A glutamate flanked by hydrophobic side chains marks this site on Mediator of RNA polymerase II transcription subunit 31. Structures and outcomes alike are computed here, with nothing measured in a laboratory.

Target: MSEIQSLPTVTNQSLDTEKSEPKYGGFTRFEIELEFVQALASPLYLNYLASQKYFENPAFIAYLKYLQYWTNPLYVKYLLYPGPTLRNLELLQEESFRKDILSPEIMRIMIEEGIKKGAEGPGKK

Starting minibinder: DEEEEEEEENELFIKSLEINFGRDPDDDDEDVPDPEDPESARAAARQYRRRIIRANRRLQRSGGKDEEALREARRALQRYYEALIEMIEEIRQ

Structure prediction before any mutation:
Amino acid sequence: MSEIQSLPTVTNQSLDTEKSEPKYGGFTRFEIELEFVQALASPLYLNYLASQKYFENPAFIAYLKYLQYWTNPLYVKYLLYPGPTLRNLELLQEESFRKDILSPEIMRIMIEEGIKKGAEGPGKK
Amino acid sequence: DEEEEEEEENELFIKSLEINFGRDPDDDDEDVPDPEDPESARAAARQYRRRIIRANRRLQRSGGKDEEALREARRALQRYYEALIEMIEEIRQ
């Protein structure tokens, strides 16, 4: 009995007017999607997804669109890098961006930008 | 020249891993033990995540020169990425 009777994508304690979420391997859907969405901030992961042709699957692109619920302020607070994460999530709806992340030059630029934001003083010494 | 480019690429890779995994709550949250289900995509993801972190620390200590640690980090990262997809596929079914 698969129990998706309550599969709200927008749930936390203050929004818990929906049914409880089912669990998948010991995690809620929320926890699993959080880890996946946070990985989208990584140019390495975007490149992996593109190189493995996941972006050629329209159902996968539709799923990424569904994941834009993380732009809701109630969810954004859980993201380690909300700016890059949500920007990449939105840009992935553009075919040109999905092709650009295969480019080694663009990959390098994105990685260097992420290092500067995450390391607080990157490129010292 | 190609050796110099390779060193620059490795340095970027190591720093990217530190940013993506060095602030991993898993390192700070020892109150949430891993499940003991080796077939679970979640358990696999956590295992490879720890291997990435360990290999990257070896790389940082060696200044990026530990070739075995570099290979391990790259392989563990690919496995981690595969596990993330498996977790998502379970949800989408």

That glutamate, target Glu35, hydrogen-bonds to binder Tyr80 in helix 3, a helix that also lies against target Ile32, Phe36 and Tyr45. Binder helix 1 meets target Ile111 and Ile115, and helix 2 reaches target Phe27. Each candidate carries substitutions in the incumbent, the best binder so far.

## Candidate 1

Problem: How does the starting design respond to E8M, E9K, L12I and Y80N?

Solution: The set is predicted to impair binding severely, leaving no reliable pose. Binder Leu12 originally contacts target Arg108, Ile111 and Glu112, and isoleucine may fit there differently. Asparagine may also be too short to keep Tyr80's hydrogen bond to target Glu35.

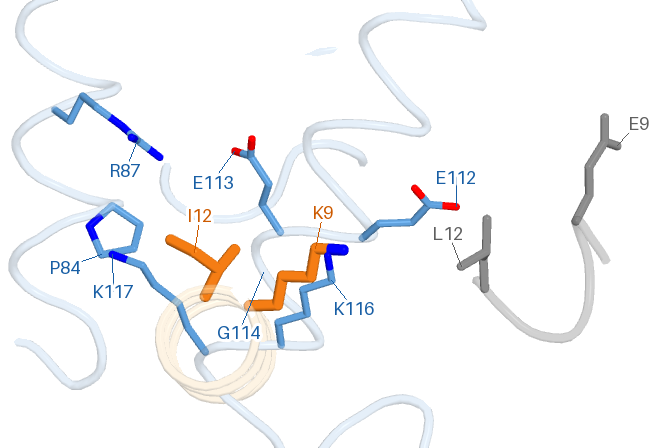
L12I and E9K near target Arg87, Glu112 and Lys116, with old side chains gray, new ones orange and target residues blue. In every panel, a dashed line is a polar contact in that particular model; a bond that most other predictions lack is treated as absent in the text.

## Candidate 2

Problem: What follows from D37E, R42F, Y81N and R92M?

Solution: Together they are predicted to impair binding. Binder Asn81 loses the tyrosine's contact with target Leu44 and its hydrogen bond to the Tyr45 backbone. Yet Phe42 adds target Ile32 and Glu35, and Met92 adds target Ala59, while loop position 37 stays unengaged. These mixed changes single out no cause.

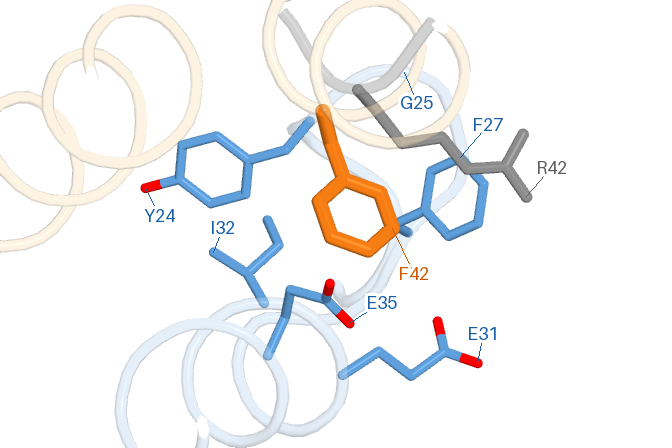
R42F beside target Phe27, Ile32 and Glu35.

## Candidate 3

Problem: How do E9M, R49M, L77K and E82V fare?

Solution: A large impairment of binding is predicted, with no dependable placement. In the incumbent, these positions only graze target Arg108, Glu35, Leu44 and Tyr48, respectively. Every substitution alters charge, which may matter, but such faint contacts do not explain the result.

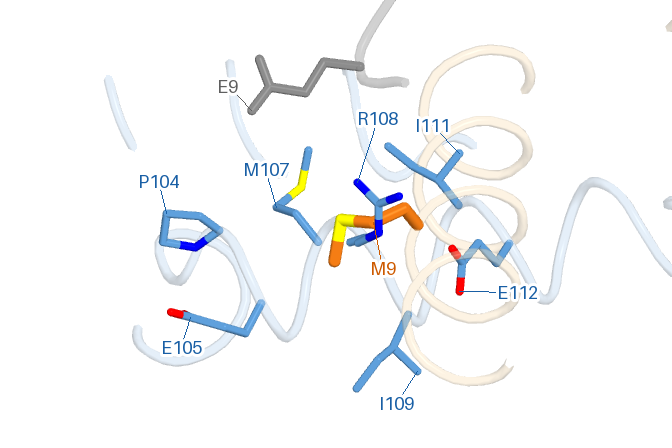
E9M near target Glu105, Arg108 and Ile111.

## Candidate 4

Problem: What do S16G, E18L, N20R and I91V do?

Solution: They are predicted to improve binding, and this candidate becomes the incumbent. In helix 1, Leu18 reaches target Ile115, where glutamate had no lasting contact, while Gly16 stays marginal. Arg20 trades a hydrogen bond to target Ser42 for contact with target Gln38 and a backbone hydrogen bond to target Tyr81. In helix 3, Val91 keeps target Arg29 and Ile32, adding a backbone hydrogen bond to the former.

Binder Lys15 also gains a salt bridge to target Glu112, and Ile19 picks up target Pro43 and Ile111. Better hydrophobic coverage plausibly helps, though no substitution earns individual credit.

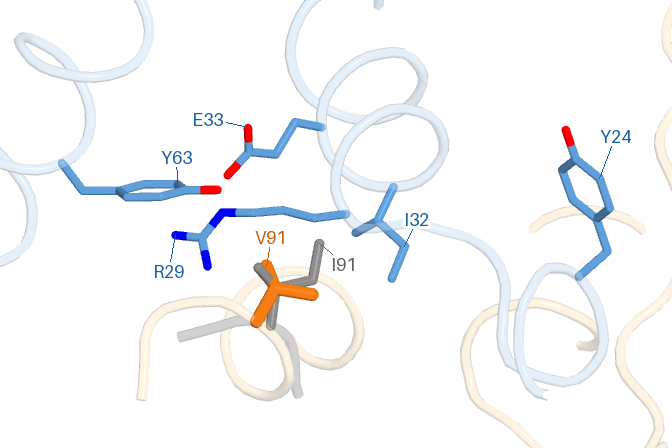
I91V among target Tyr24, Arg29 and Ile32.

## Candidate 5

Problem: What happens with E82N and L84M, both in helix 3?

Solution: The pair is predicted to impair binding sharply, and the pose becomes uncertain. Binder Leu84 rests against target Glu35 and Tyr45, whereas Glu82 only brushes target Tyr48. Longer, more flexible methionine may fit leucine's space poorly, although the lost charge could also contribute.

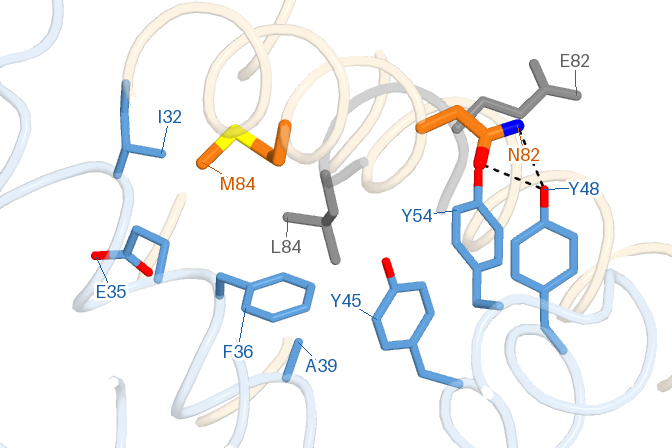
L84M and E82N with target Glu35, Tyr45 and Tyr48.

## Candidate 6

Problem: What is the effect of L12R, I19L, Y81F and L84G?

Solution: Predicted binding is greatly impaired, and no credible complex emerges. Arginine replaces a leucine lying against target Arg108, risking repulsion, and position 19 changes shape beside target Ile111. Binder Phe81 lacks the hydroxyl for bonding to the target Tyr45 backbone, while Gly84 removes a packing side chain and may loosen helix 3.

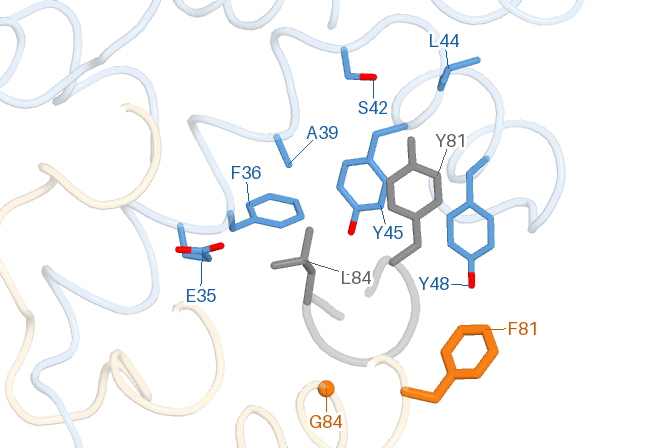
Y81F and L84G facing target Phe36, Leu44 and Tyr45.

## Candidate 7

Problem: Where do I19L, E36R, L84E and M87R lead?

Solution: They are predicted to impair binding heavily, with no trustworthy pose. Binder Leu84 contacts target Glu35 and Tyr45, and Met87 contacts target Ile32 and Glu35. Burying charges there is probably costly, especially one glutamate beside another, but the other substitutions are not ruled out.

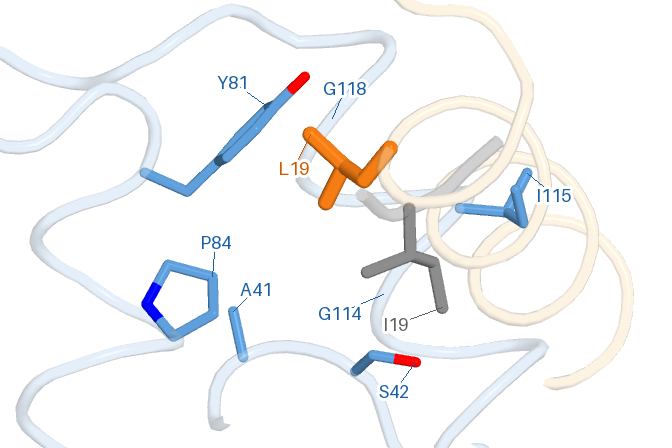
I19L near target Ser42, Gly114 and Ile115.

## Candidate 8

Problem: How do L18M and Y80L affect the incumbent?

Solution: The prediction is for much impaired binding, without a settled arrangement. Leucine cannot reproduce binder Tyr80's hydrogen bond to target Glu35, a plausible cost given candidate 1. Methionine may also disturb position 18's fit against target Ile115.

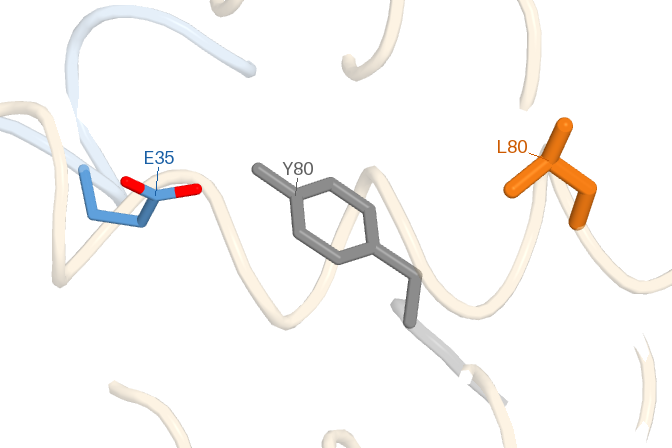
Y80L beside target Glu35.

## Candidate 9

Problem: What comes of the loop substitutions R23L and P35Y?

Solution: They are predicted to impair binding greatly, and the binder moves. Arg23's contacts with target Tyr81 and Pro122 disappear, including a backbone hydrogen bond to the tyrosine, as does Pro35's contact with target Phe27. Neither replacement finds a stable partner, perhaps because the loop changes shape.

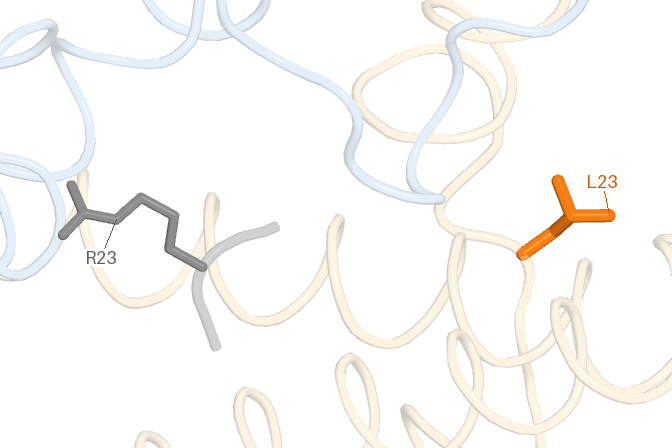
R23L, with no target residue drawn.

## Candidate 10

Problem: How does R23M perform alongside Y81S?

Solution: Binding is predicted to be severely impaired, and the binder cannot be placed reliably. Serine is probably too small to cover target Leu44, Tyr45 and Tyr48 as binder Tyr81 does. However, Arg23, which contacts the target's own Tyr81, is again replaced, so either substitution could be responsible.

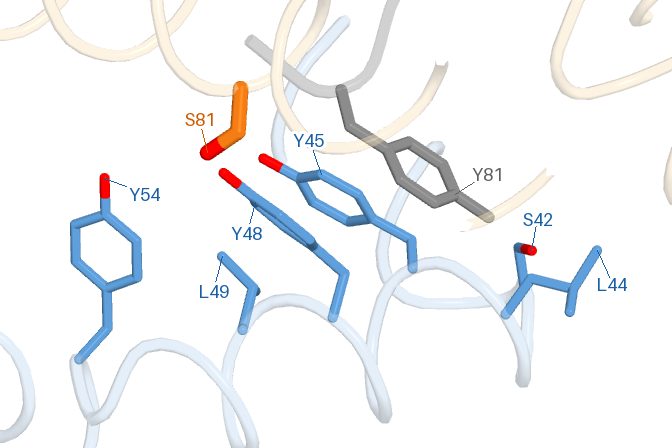
Y81S near target Leu44, Tyr45 and Tyr48.

## Candidate 11

Problem: What results from K15Y, P35Q, Q78M and L84E?

Solution: This combination is predicted to impair binding strongly, leaving the pose unresolved. Tyrosine cannot keep Lys15's salt bridge to target Glu112, and Glu84 again risks repelling target Glu35. The roles of position 35, against target Phe27, and position 78, skimming target Tyr48, remain unclear.

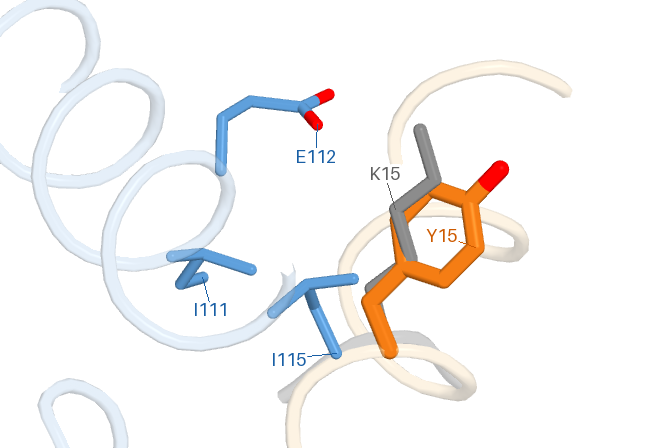
K15Y beside target Ile111, Glu112 and Ile115.

## Candidate 12

Problem: What do K15F and R46S change?

Solution: A large predicted impairment of binding accompanies a repositioned binder. Phe15 gives up target Glu112 and Ile115 and merely grazes Ser42, while Ser46 in helix 2 loses target Phe27. Binder Leu12 and Phe13 also lose their packing, despite new contacts elsewhere. The lysine's salt bridge may help position helix 1.

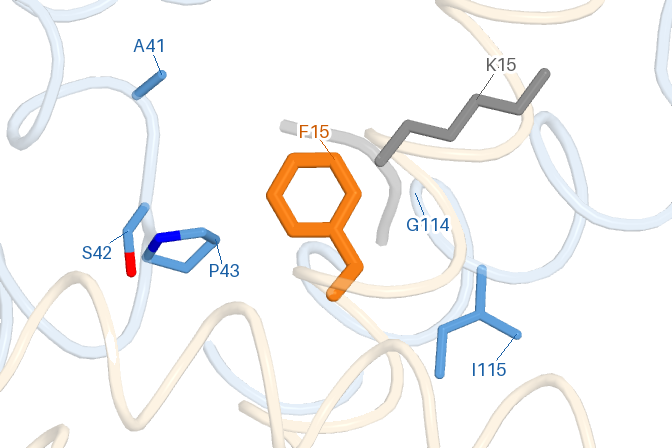
K15F near target Ser42, Pro43 and Ile115.

## Candidate 13

Problem: How do R42F and N56L, both in helix 2, fare?

Solution: The pair is predicted to improve binding and passes into the new incumbent. Phe42 keeps arginine's contacts with target Phe27 and Ile32 and adds Glu31 and Glu35, while helix 3 gains some contacts and loses others. An aromatic ring plausibly suits this partly hydrophobic patch, with any benefit outweighed in candidate 2. Position 56 has no persistent target contact, but leucine could stabilize the helix.

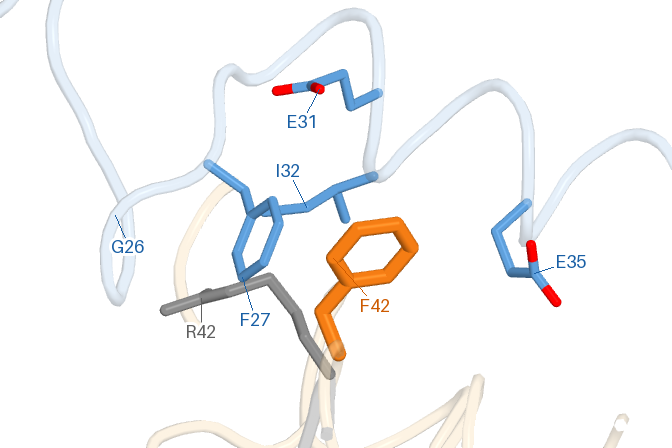
R42F among target Phe27, Glu31, Ile32 and Glu35.

## Candidate 14

Problem: What is the outcome of Y81N with E86A?

Solution: Predicted binding is essentially unchanged, so the incumbent stays. Binder Asn81 retains target Tyr45 and Tyr48 but loses Leu44 and the hydrogen bond to Tyr45. Binder Leu17 now covers target Leu44, perhaps compensating, and position 86 remains outside the interface. Tyrosine therefore appears dispensable in this background.

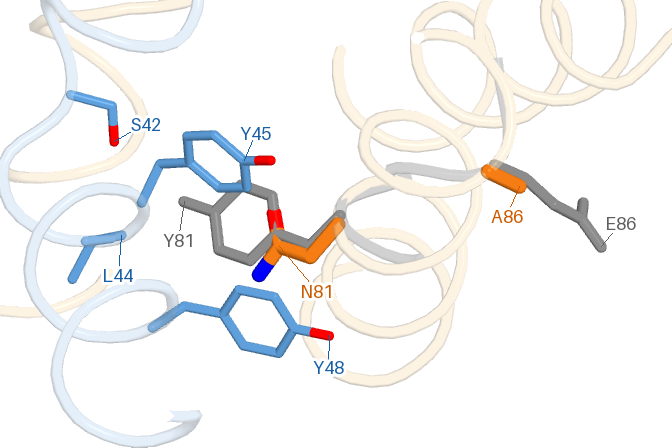
Y81N and E86A with target Leu44, Tyr45 and Tyr48.

## Candidate 15

Problem: What happens when I19L accompanies A43E?

Solution: They are predicted to leave binding about the same and are not carried forward. Leu19 preserves isoleucine's contacts with target Pro43, Ile111, Gly114 and Ile115, and Glu43 in helix 2 meets target Phe27 more fully than alanine. This suggests that I19L alone does not account for candidates 6 and 7.

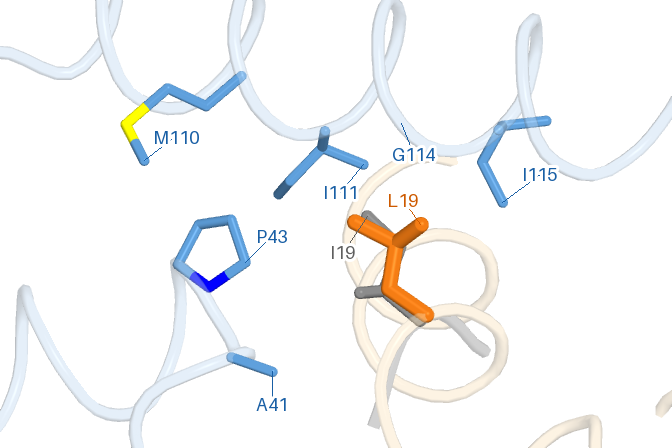
I19L among target Pro43, Ile111 and Ile115.

## Candidate 16

Problem: How does the incumbent respond to D24N and L84Q?

Solution: These are predicted to impair binding. In the loop, Asn24 loses aspartate's hydrogen bonds to target Tyr81, and Arg23's backbone bond to it also goes. Gln84 keeps target Tyr45 but exchanges Phe36 for Glu35, and binder Met87 loses Phe36 too. Both a loosened loop and a polar group among aromatics are plausible costs.

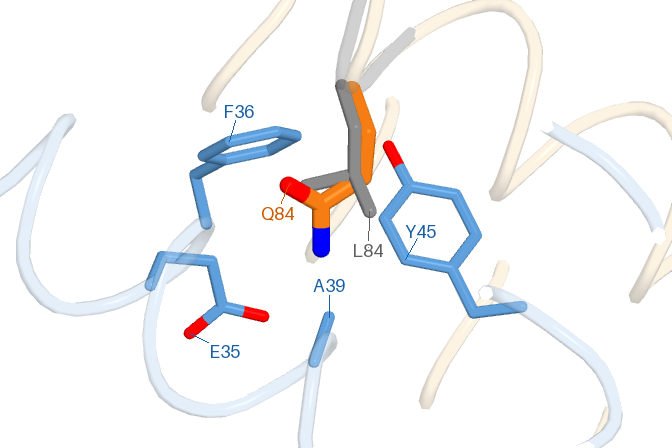
L84Q near target Glu35, Phe36 and Tyr45.

## What the target wants

The best design is candidate 13, carrying S16G, E18L, N20R, R42F, N56L and I91V. Together these are predicted to improve binding greatly over the start.

Final sequence: DEEEEEEEENELFIKGLLIRFGRDPDDDDEDVPDPEDPESAFAAARQYRRRIIRALRRLQRSGGKDEEALREARRALQRYYEALIEMIEEVRQ

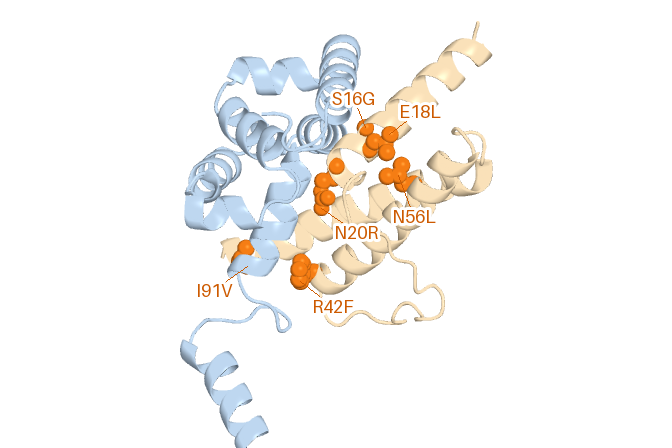
The final complex, with the target pale blue, the binder pale orange and side chains that differ from the start as orange spheres.

The predictions favor hydrophobic coverage supported by polar contacts, though no substitution is tested alone. In helix 1, that means aliphatic side chains at 12, 18 and 19 over target Ile111 and Ile115, lysine at 15 for target Glu112, and arginine at 20 against target Gln38. Loop residues Arg23 and Asp24 hold target Tyr81, and an aromatic ring at 42 covers target Phe27 and Ile32.

In helix 3, the predictions favor nonpolar Leu84, Met87, Ile88 and Val91 along target Ile32, Phe36, Tyr45 and Tyr63. Target Glu35 takes a hydrogen bond from binder Tyr80 and a salt bridge from binder Arg49.

The binder can tolerate leucine at 19 and asparagine at 81. The predictions argue against replacing Lys15, Arg23, Pro35, Tyr80 or Leu84, since every candidate that does so fares worse, even with methionine at 84.